Biochemist: The target is the molybdopterin synthase sulfur carrier subunit: MSVHVKYFASLREAMGRSHDDIPFTTTITVTEVWKHATQNMQKPDRLLVAVNQEYASFDKEVCDGDEVAFFPPVTGG

The starting nanobody, numbered sequentially along its chain, is: EVQLVESGGGLVQPGGSLTLSCAASGSISKIFQMAWYRQAPGKKRELVAGFDSGGRTYYMDSVKGRFTISRDNAKNSVYLQMNSLRAEDTAVYYCTAIAVARGGRIIYEYWGQGTLVTVSS

Predicted complex (target, then binder):
């Protein structure tokens, strides 16, 4: 009954944690997962996401048991 | 279990060249990002070069024009061509990957054990 959120690379370091588990109550988008998991932190530009190991848009719908992985683009700043 | 194995490090004179290789032992089904990091004695580990699955690349400023990252998907290998080496490039170089193992259902961040590059006259 949850969505499994993961953070990688410099995003993991910025968040101070590597994962969150979000209760699944109804189908929501990746955007809504981000808002819930990060407590509505402003989304970094060009943030990448994968749902169940496939790149996805932030409009993709997320289901019970899905893995949602966020990672920054490969950039040095 | 997936392991990344670096090779190609060694002792080289300033101005010289080395090619680092990173090979995955075990089966990887998907790679999202791969990168090379380095850590010199007494310094923080730093991102040197990387790429994502879309082919976009990154290089730190001090290595632009001297280092080239590339991959050979058929061999599941990543290379770092290092030219015009300087003493400041001396470090242990680590290969990393954000990837899924074949048959796996979870994305992990994998790190190699490192290969030493020494640039000294």
């Amino acid at each position: 009954m949850s969505v499994h959120v993961k953070y990688f690379a410099s995003l993991r370091e910025a968040m101070g944690r590597s994962h969150d588990d979000i209760p699944f109550t109804t189908t929501i988008t990746v955007t809504e997962v981000w808002k819930h998991a990060t407590q509505n932190m402003q989304k970094p530009d060009r943030l990448l996401v994968a749902v169940n190991q496939e790149y996805a848009s932030f409009d993709k719908e997320v289901c019970d048991g899905d893995e949602v992985a966020f990672f920054p683009p490969v950039t040095g700043g | 279990e997936v392991q990344l194995v670096e090779s190609g490090g060694g002792l080289v004179q300033p101005g010289g060249s080395l090619t680092l290789s990173c090979a995955a032992s075990g089966s990887i089904s998907k790679i999202f990002q791969m990168a090379w990091y380095r850590q010199a004695p007494g310094k923080k580990r730093e991102l040197v070069a990387g790429f994502d699955s879309g082919g976009r690349t990154y290089y730190m400023d001090s290595v632009k024009g001297r280092f080239t990252i590339s991959r050979d998907n058929a061999k599941n290998s990543v290379y770092l061509q290092m030219n015009s080496l300087r003493a400041e490039d001396t470090a242990v170089y680590y290969c990393t990957a954000i990837a899924v193992a074949r048959g796996g259902r979870i994305i992990y961040e994998y790190w190699g054990q490192g290969t030493l590059v020494t640039v000294s006259s």

Structural biologist: All structures and binding outcomes here are computed, not measured.

Biochemist: What do the binder mutations G104D, R105Y and I107N do in the first trial?

Structural biologist: In CDR3, G104 grazes target Q53, R105 hydrogen-bonds to it through the backbone, and I107 rests against target F8 and Q53. The predicted effect is negative. No reliable pose emerges, and the three changes can't be separated.

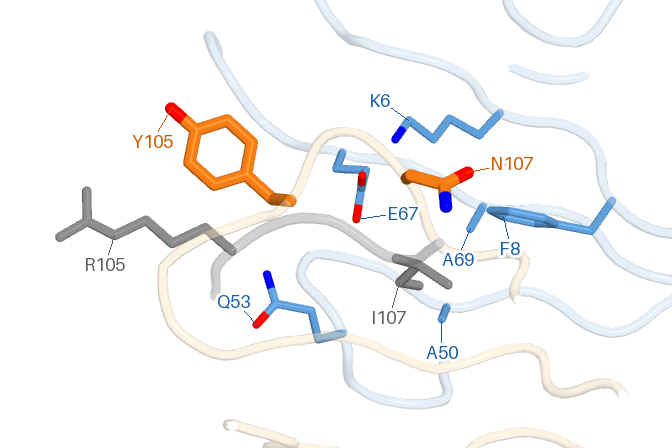
I107N and R105Y overlaid on the parent's pose near target F8 and Q53, with old side chains gray, new ones orange and target residues blue. The close-ups each come from a single predicted structure, whose polar contacts are dashed; the text follows the consensus of the predictions, so the two can differ.

Biochemist: What about F51M, D52F and S53M in CDR2?

Structural biologist: Binder F51 and D52 brush target V74, and binder S53 brushes target Y55. Predicted binding is reduced. The variant can't be placed with confidence, and those slight contacts don't explain why.

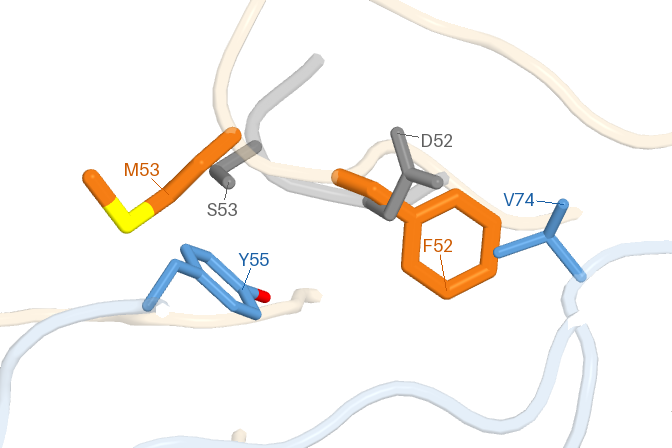
D52F and S53M beside target Y55 and V74.

Biochemist: And K30E, Y58F and Y108L?

Structural biologist: K30 in CDR1 forms a salt bridge with target E54 and hydrogen-bonds to target Q53's backbone. Y58 lies along target V74, T75 and G76, while Y108 grazes target F8. The combination is expected to hurt. Its pose is uncertain; repulsion between the new glutamate and E54 is one possible cause.

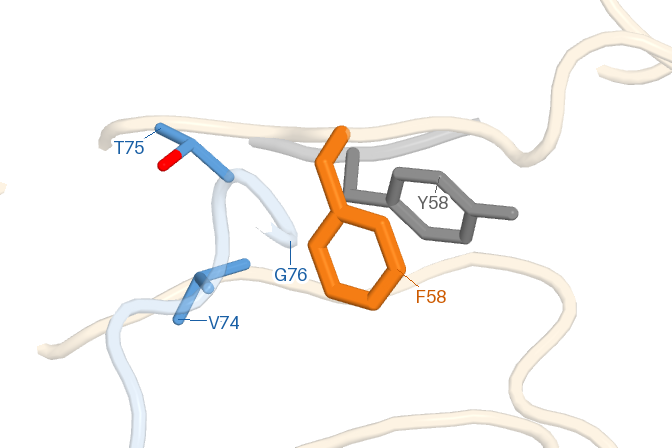
Y58F beside target V74, T75 and G76.

Biochemist: How do K30H, R105T and I107P fare?

Structural biologist: All three original residues contact target Q53, with K30 also reaching target E54 and I107 target F8. The set is predicted to be damaging. No clear binding mode appears. A weakened salt bridge or a proline-distorted CDR3 could contribute.

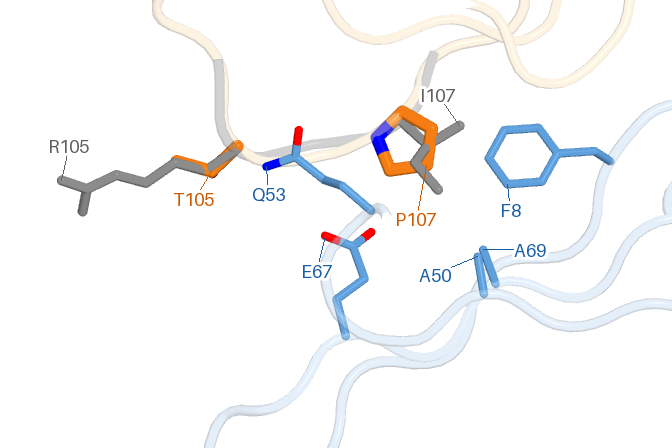
I107P and R105T near target F8, Q53 and E67.

Biochemist: What about I107F alone?

Structural biologist: This replaces the isoleucine against target F8 and Q53, and predicted binding falls. There is no dependable pose to inspect, but the rigid ring may be too bulky for that space.

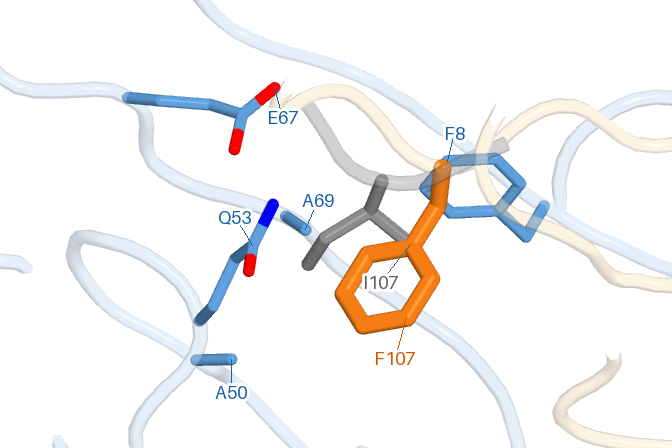
I107F among target F8, A50, Q53 and A69.

Biochemist: And F51L, Y58D and I98A together?

Structural biologist: F51 skims target V74, Y58 covers target V74 through G76, and I98 in CDR3 leans on target F8. The predicted effect is negative. The complex is poorly defined. Alanine may leave F8 less covered, though its role isn't isolated.

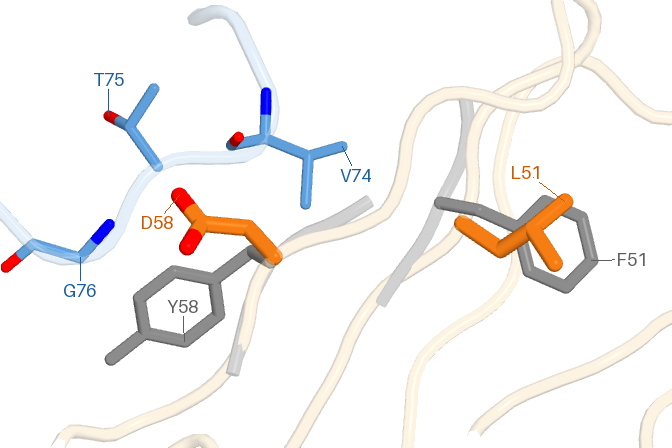
Y58D and F51L overlaid on the parent's pose near target V74, T75 and G76.

Biochemist: What does I106V do?

Structural biologist: I106 in CDR3 has only glancing contact with target K6, Q53 and E67. Valine is predicted to be tolerated, with no clear gain, so the starting design remains the parent. The same light contacts persist, suggesting that isoleucine's extra carbon adds little.

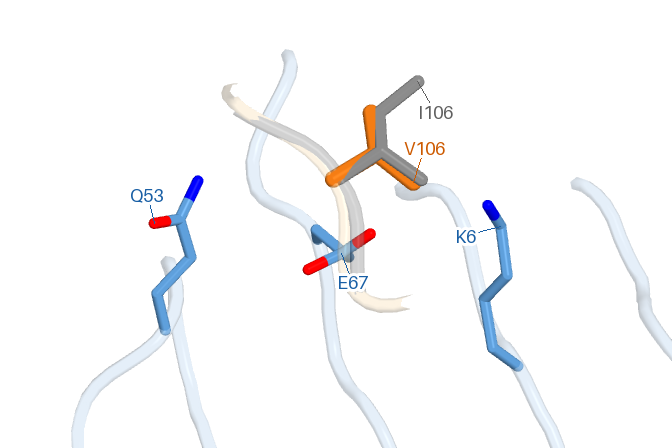
I106V near target K6, Q53 and E67.

Biochemist: And I98L?

Structural biologist: I98 sits against target F8. Predicted binding is improved, and this variant becomes the parent. Leucine keeps F8 and also reaches target F71. Branching farther from the backbone probably fits the same hydrophobic volume better against the two rings.

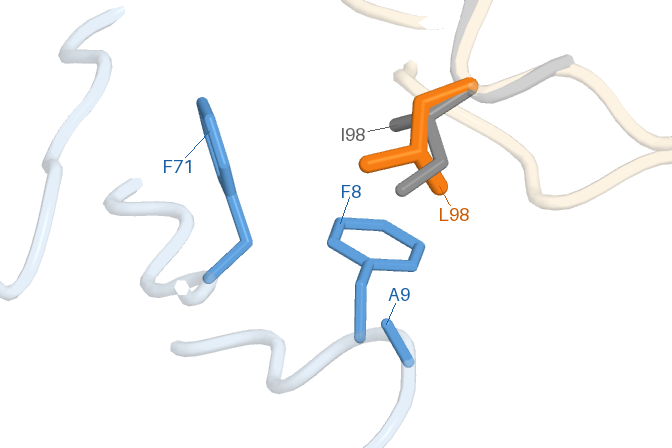
I98L beside target F8, A9 and F71.

Biochemist: What happens with T57N, Y58R and R105Y?

Structural biologist: T57 has no persistent contact, Y58 rests on target V74 and T75, and R105's backbone bonds to target Q53. The trio is predicted to be severely damaging. With no trustworthy pose, the cause remains unclear.

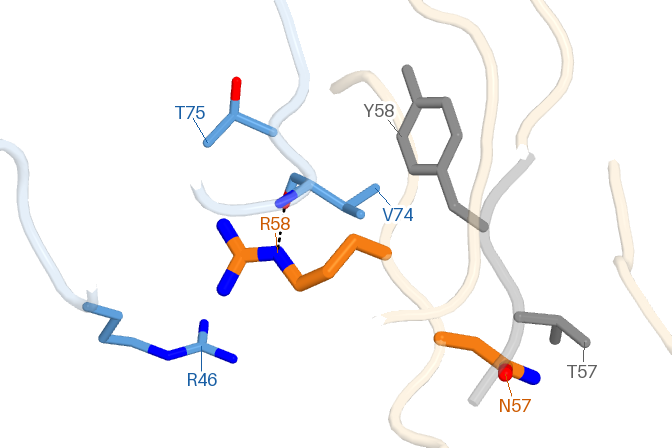
Y58R and T57N near target R46, V74 and T75.

Biochemist: How about V100D?

Structural biologist: V100 in CDR3 presses against target Q53. Aspartate is expected to hurt badly. The binder has no convincing placement, perhaps because partly burying a charge costs hydration that valine never needed.

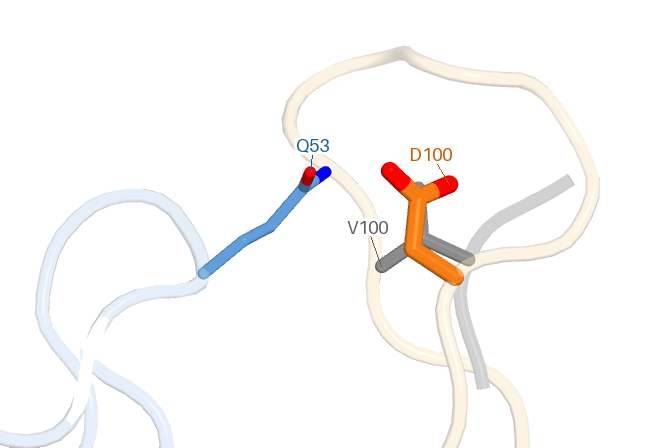
V100D beside target Q53.

Biochemist: And Y58G, R105G and Y108F?

Structural biologist: Y58 lies on target V74 and T75, R105's backbone bonds to target Q53, and Y108 brushes target K6 and F8. The predicted effect is positive, and all three carry forward. G105 keeps the backbone bond, which needs no side chain, and F108 still brushes F8. G58 makes little contact, but binder A35 and L47 now meet V74, and binder D52 meets T75. Removing the ring at 58 may let this target segment settle closer, although no single mutation can take the credit.

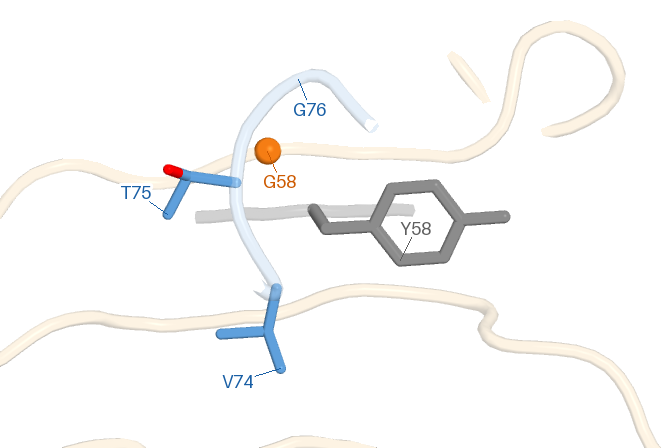
Y58G beside target V74, T75 and G76.

Biochemist: What does E109R do?

Structural biologist: E109 in CDR3 touches target F8, hydrogen-bonds to target A9's backbone and forms a salt bridge with target R12. Predicted binding is sharply reduced. No reliable pose remains, plausibly because two positive charges would now face each other.

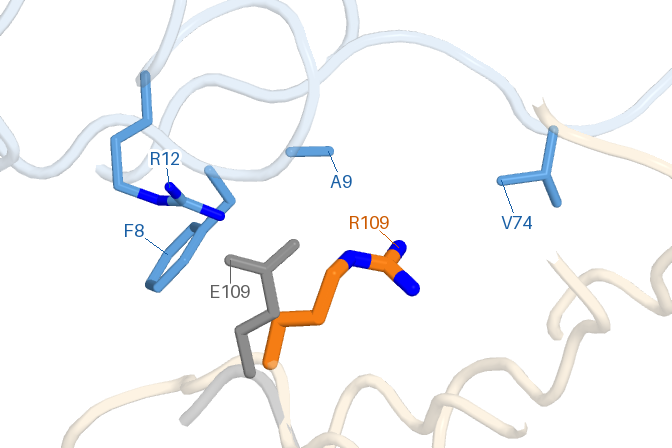
E109R overlaid on the parent's pose near target F8, A9 and R12.

Biochemist: And G50I in CDR2?

Structural biologist: Binder G50 just reaches target V74 and T75. The predicted effect is strongly negative. The resulting arrangement is uncertain, but isoleucine probably fills space that V74 needs.

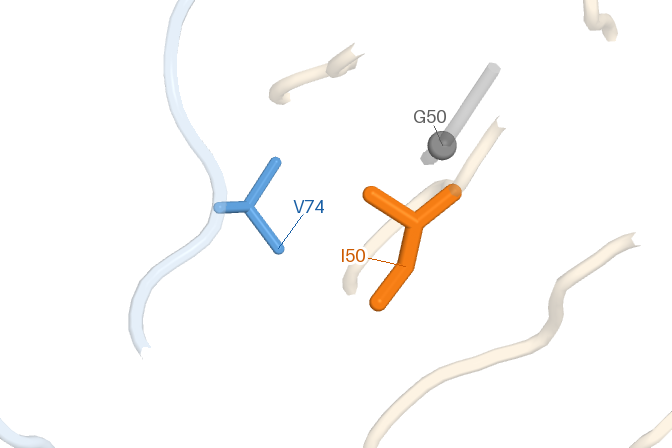
G50I beside target V74.

Biochemist: How does I107L compare with the parent?

Structural biologist: I107 nestles against target F8 and Q53. Predicted binding is essentially unchanged, and the parent keeps isoleucine. Leucine retains the packing with F8 but not Q53, suggesting that a similarly sized aliphatic group suffices.

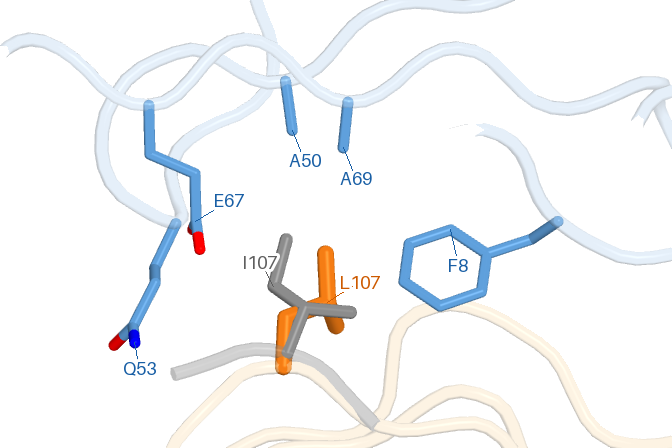
I107L near target F8, A50 and Q53.

Biochemist: What about V100Q, I106H and I107N?

Structural biologist: V100 and I107 both lean on target Q53, I107 also meets target F8, and I106 skims target K6, Q53 and E67. Together the mutations are expected to hurt greatly. No pose stands out. Making this hydrophobic stretch polar may undo its packing, though each mutation's share is unknown.

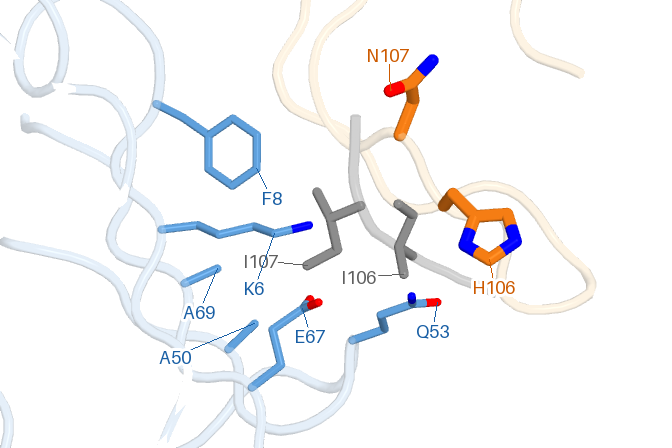
I107N and I106H near target K6, F8, Q53 and E67.

Biochemist: And I106G?

Structural biologist: The isoleucine only grazes target K6, Q53 and E67. Glycine is predicted to be advantageous and joins the parent. Its own contacts stay slight, but the backbone of binder I107 gains hydrogen bonds to K6 and E67, while binder G105 loses its bond to Q53. Glycine's flexibility probably lets CDR3 align with the target's strands in a way that isoleucine and valine restrict.

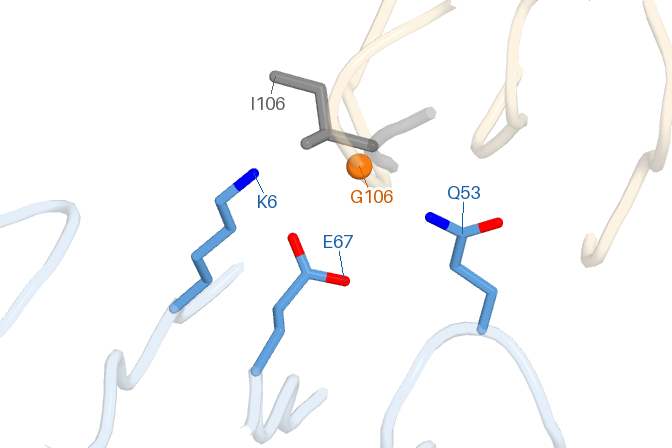
I106G near target K6, Q53 and E67.

Biochemist: What comes of G105K, I107E and E109I?

Structural biologist: G105 now just brushes target Q53 and E67. I107 has those new backbone bonds plus its packing, and E109 engages target F8, A9 and R12. Predicted binding drops steeply. The pose is unresolved; a charge beside F8 and the missing partner for R12 could both matter.

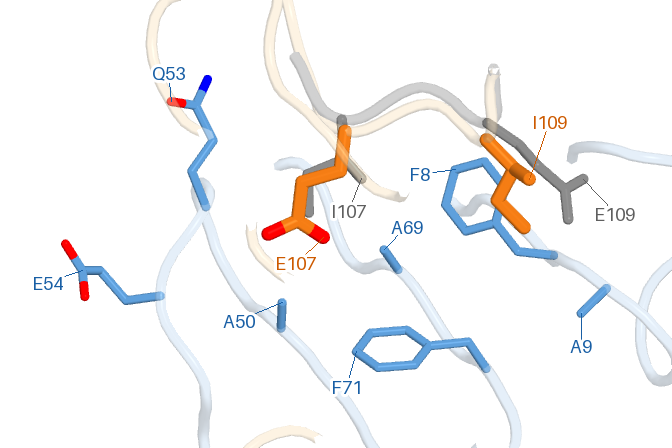
I107E and E109I overlaid on the parent's pose near target F8, A9 and Q53.

Biochemist: And A99V?

Structural biologist: A99 in CDR3 has no consistent contact with the target. The predicted effect is neutral, so alanine stays. Valine makes no lasting contact either, probably because this side chain faces away from the interface.

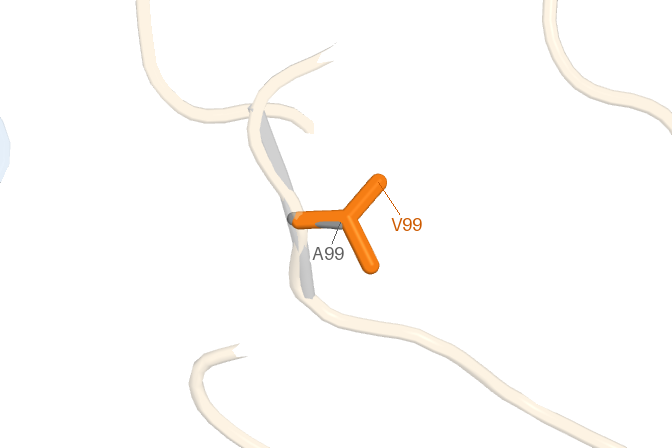
A99V, with no target residue close enough to draw.

Biochemist: What about E109V?

Structural biologist: The glutamate lies against target F8, bonds to target A9's backbone and pairs with target R12. Valine is predicted to be highly damaging. It keeps the F8 contact but loses both polar interactions. Binder A35 and L47 also lose their packing with target V74, and binder D52 with target T75. The carboxylate therefore seems to help position the whole binder.

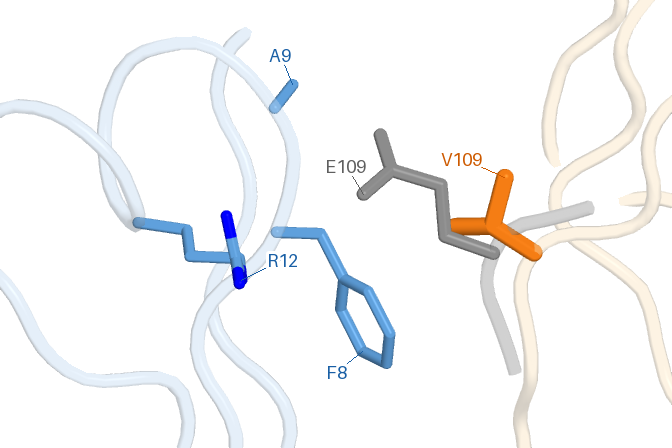
E109V beside target F8, A9 and R12.

Biochemist: Which design ranks best overall?

Structural biologist: The one carrying Y58G, I98L, R105G, I106G and Y108F. Its predicted binding is greatly improved over the start, with moderate confidence in the modelled interface. Its sequence is: EVQLVESGGGLVQPGGSLTLSCAASGSISKIFQMAWYRQAPGKKRELVAGFDSGGRTGYMDSVKGRFTISRDNAKNSVYLQMNSLRAEDTAVYYCTALAVARGGGGIFEYWGQGTLVTVSS

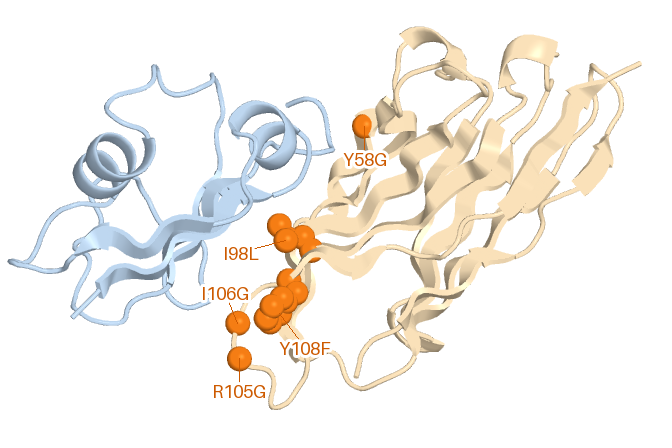
The final complex, with the target pale blue, the binder pale orange and side chains that differ from the start as orange spheres.

Biochemist: What does this target want from a binder?

Structural biologist: The predictions favor medium-sized aliphatic side chains around target F8: leucine at binder position 98, which also reaches target F71, and isoleucine or leucine at 107. They favor valine at 100 against target Q53 and glutamate at 109 facing target R12 and A9. Glycine at 106 appears to allow backbone bonding to target K6 and E67. Glycines at binder 50 and 58 seem to leave room for target V74 and T75, though 58 changes only alongside other positions.

In CDR1, the model keeps K30 paired with target E54, F32 against target A50, Q53 and Y55, and Q33 bonded to target P72's backbone, but no trial isolates their contributions.

The predictions argue against bulk at binder 50, an aromatic ring at 107, a negative charge at 100, and a positive or hydrophobic replacement for E109.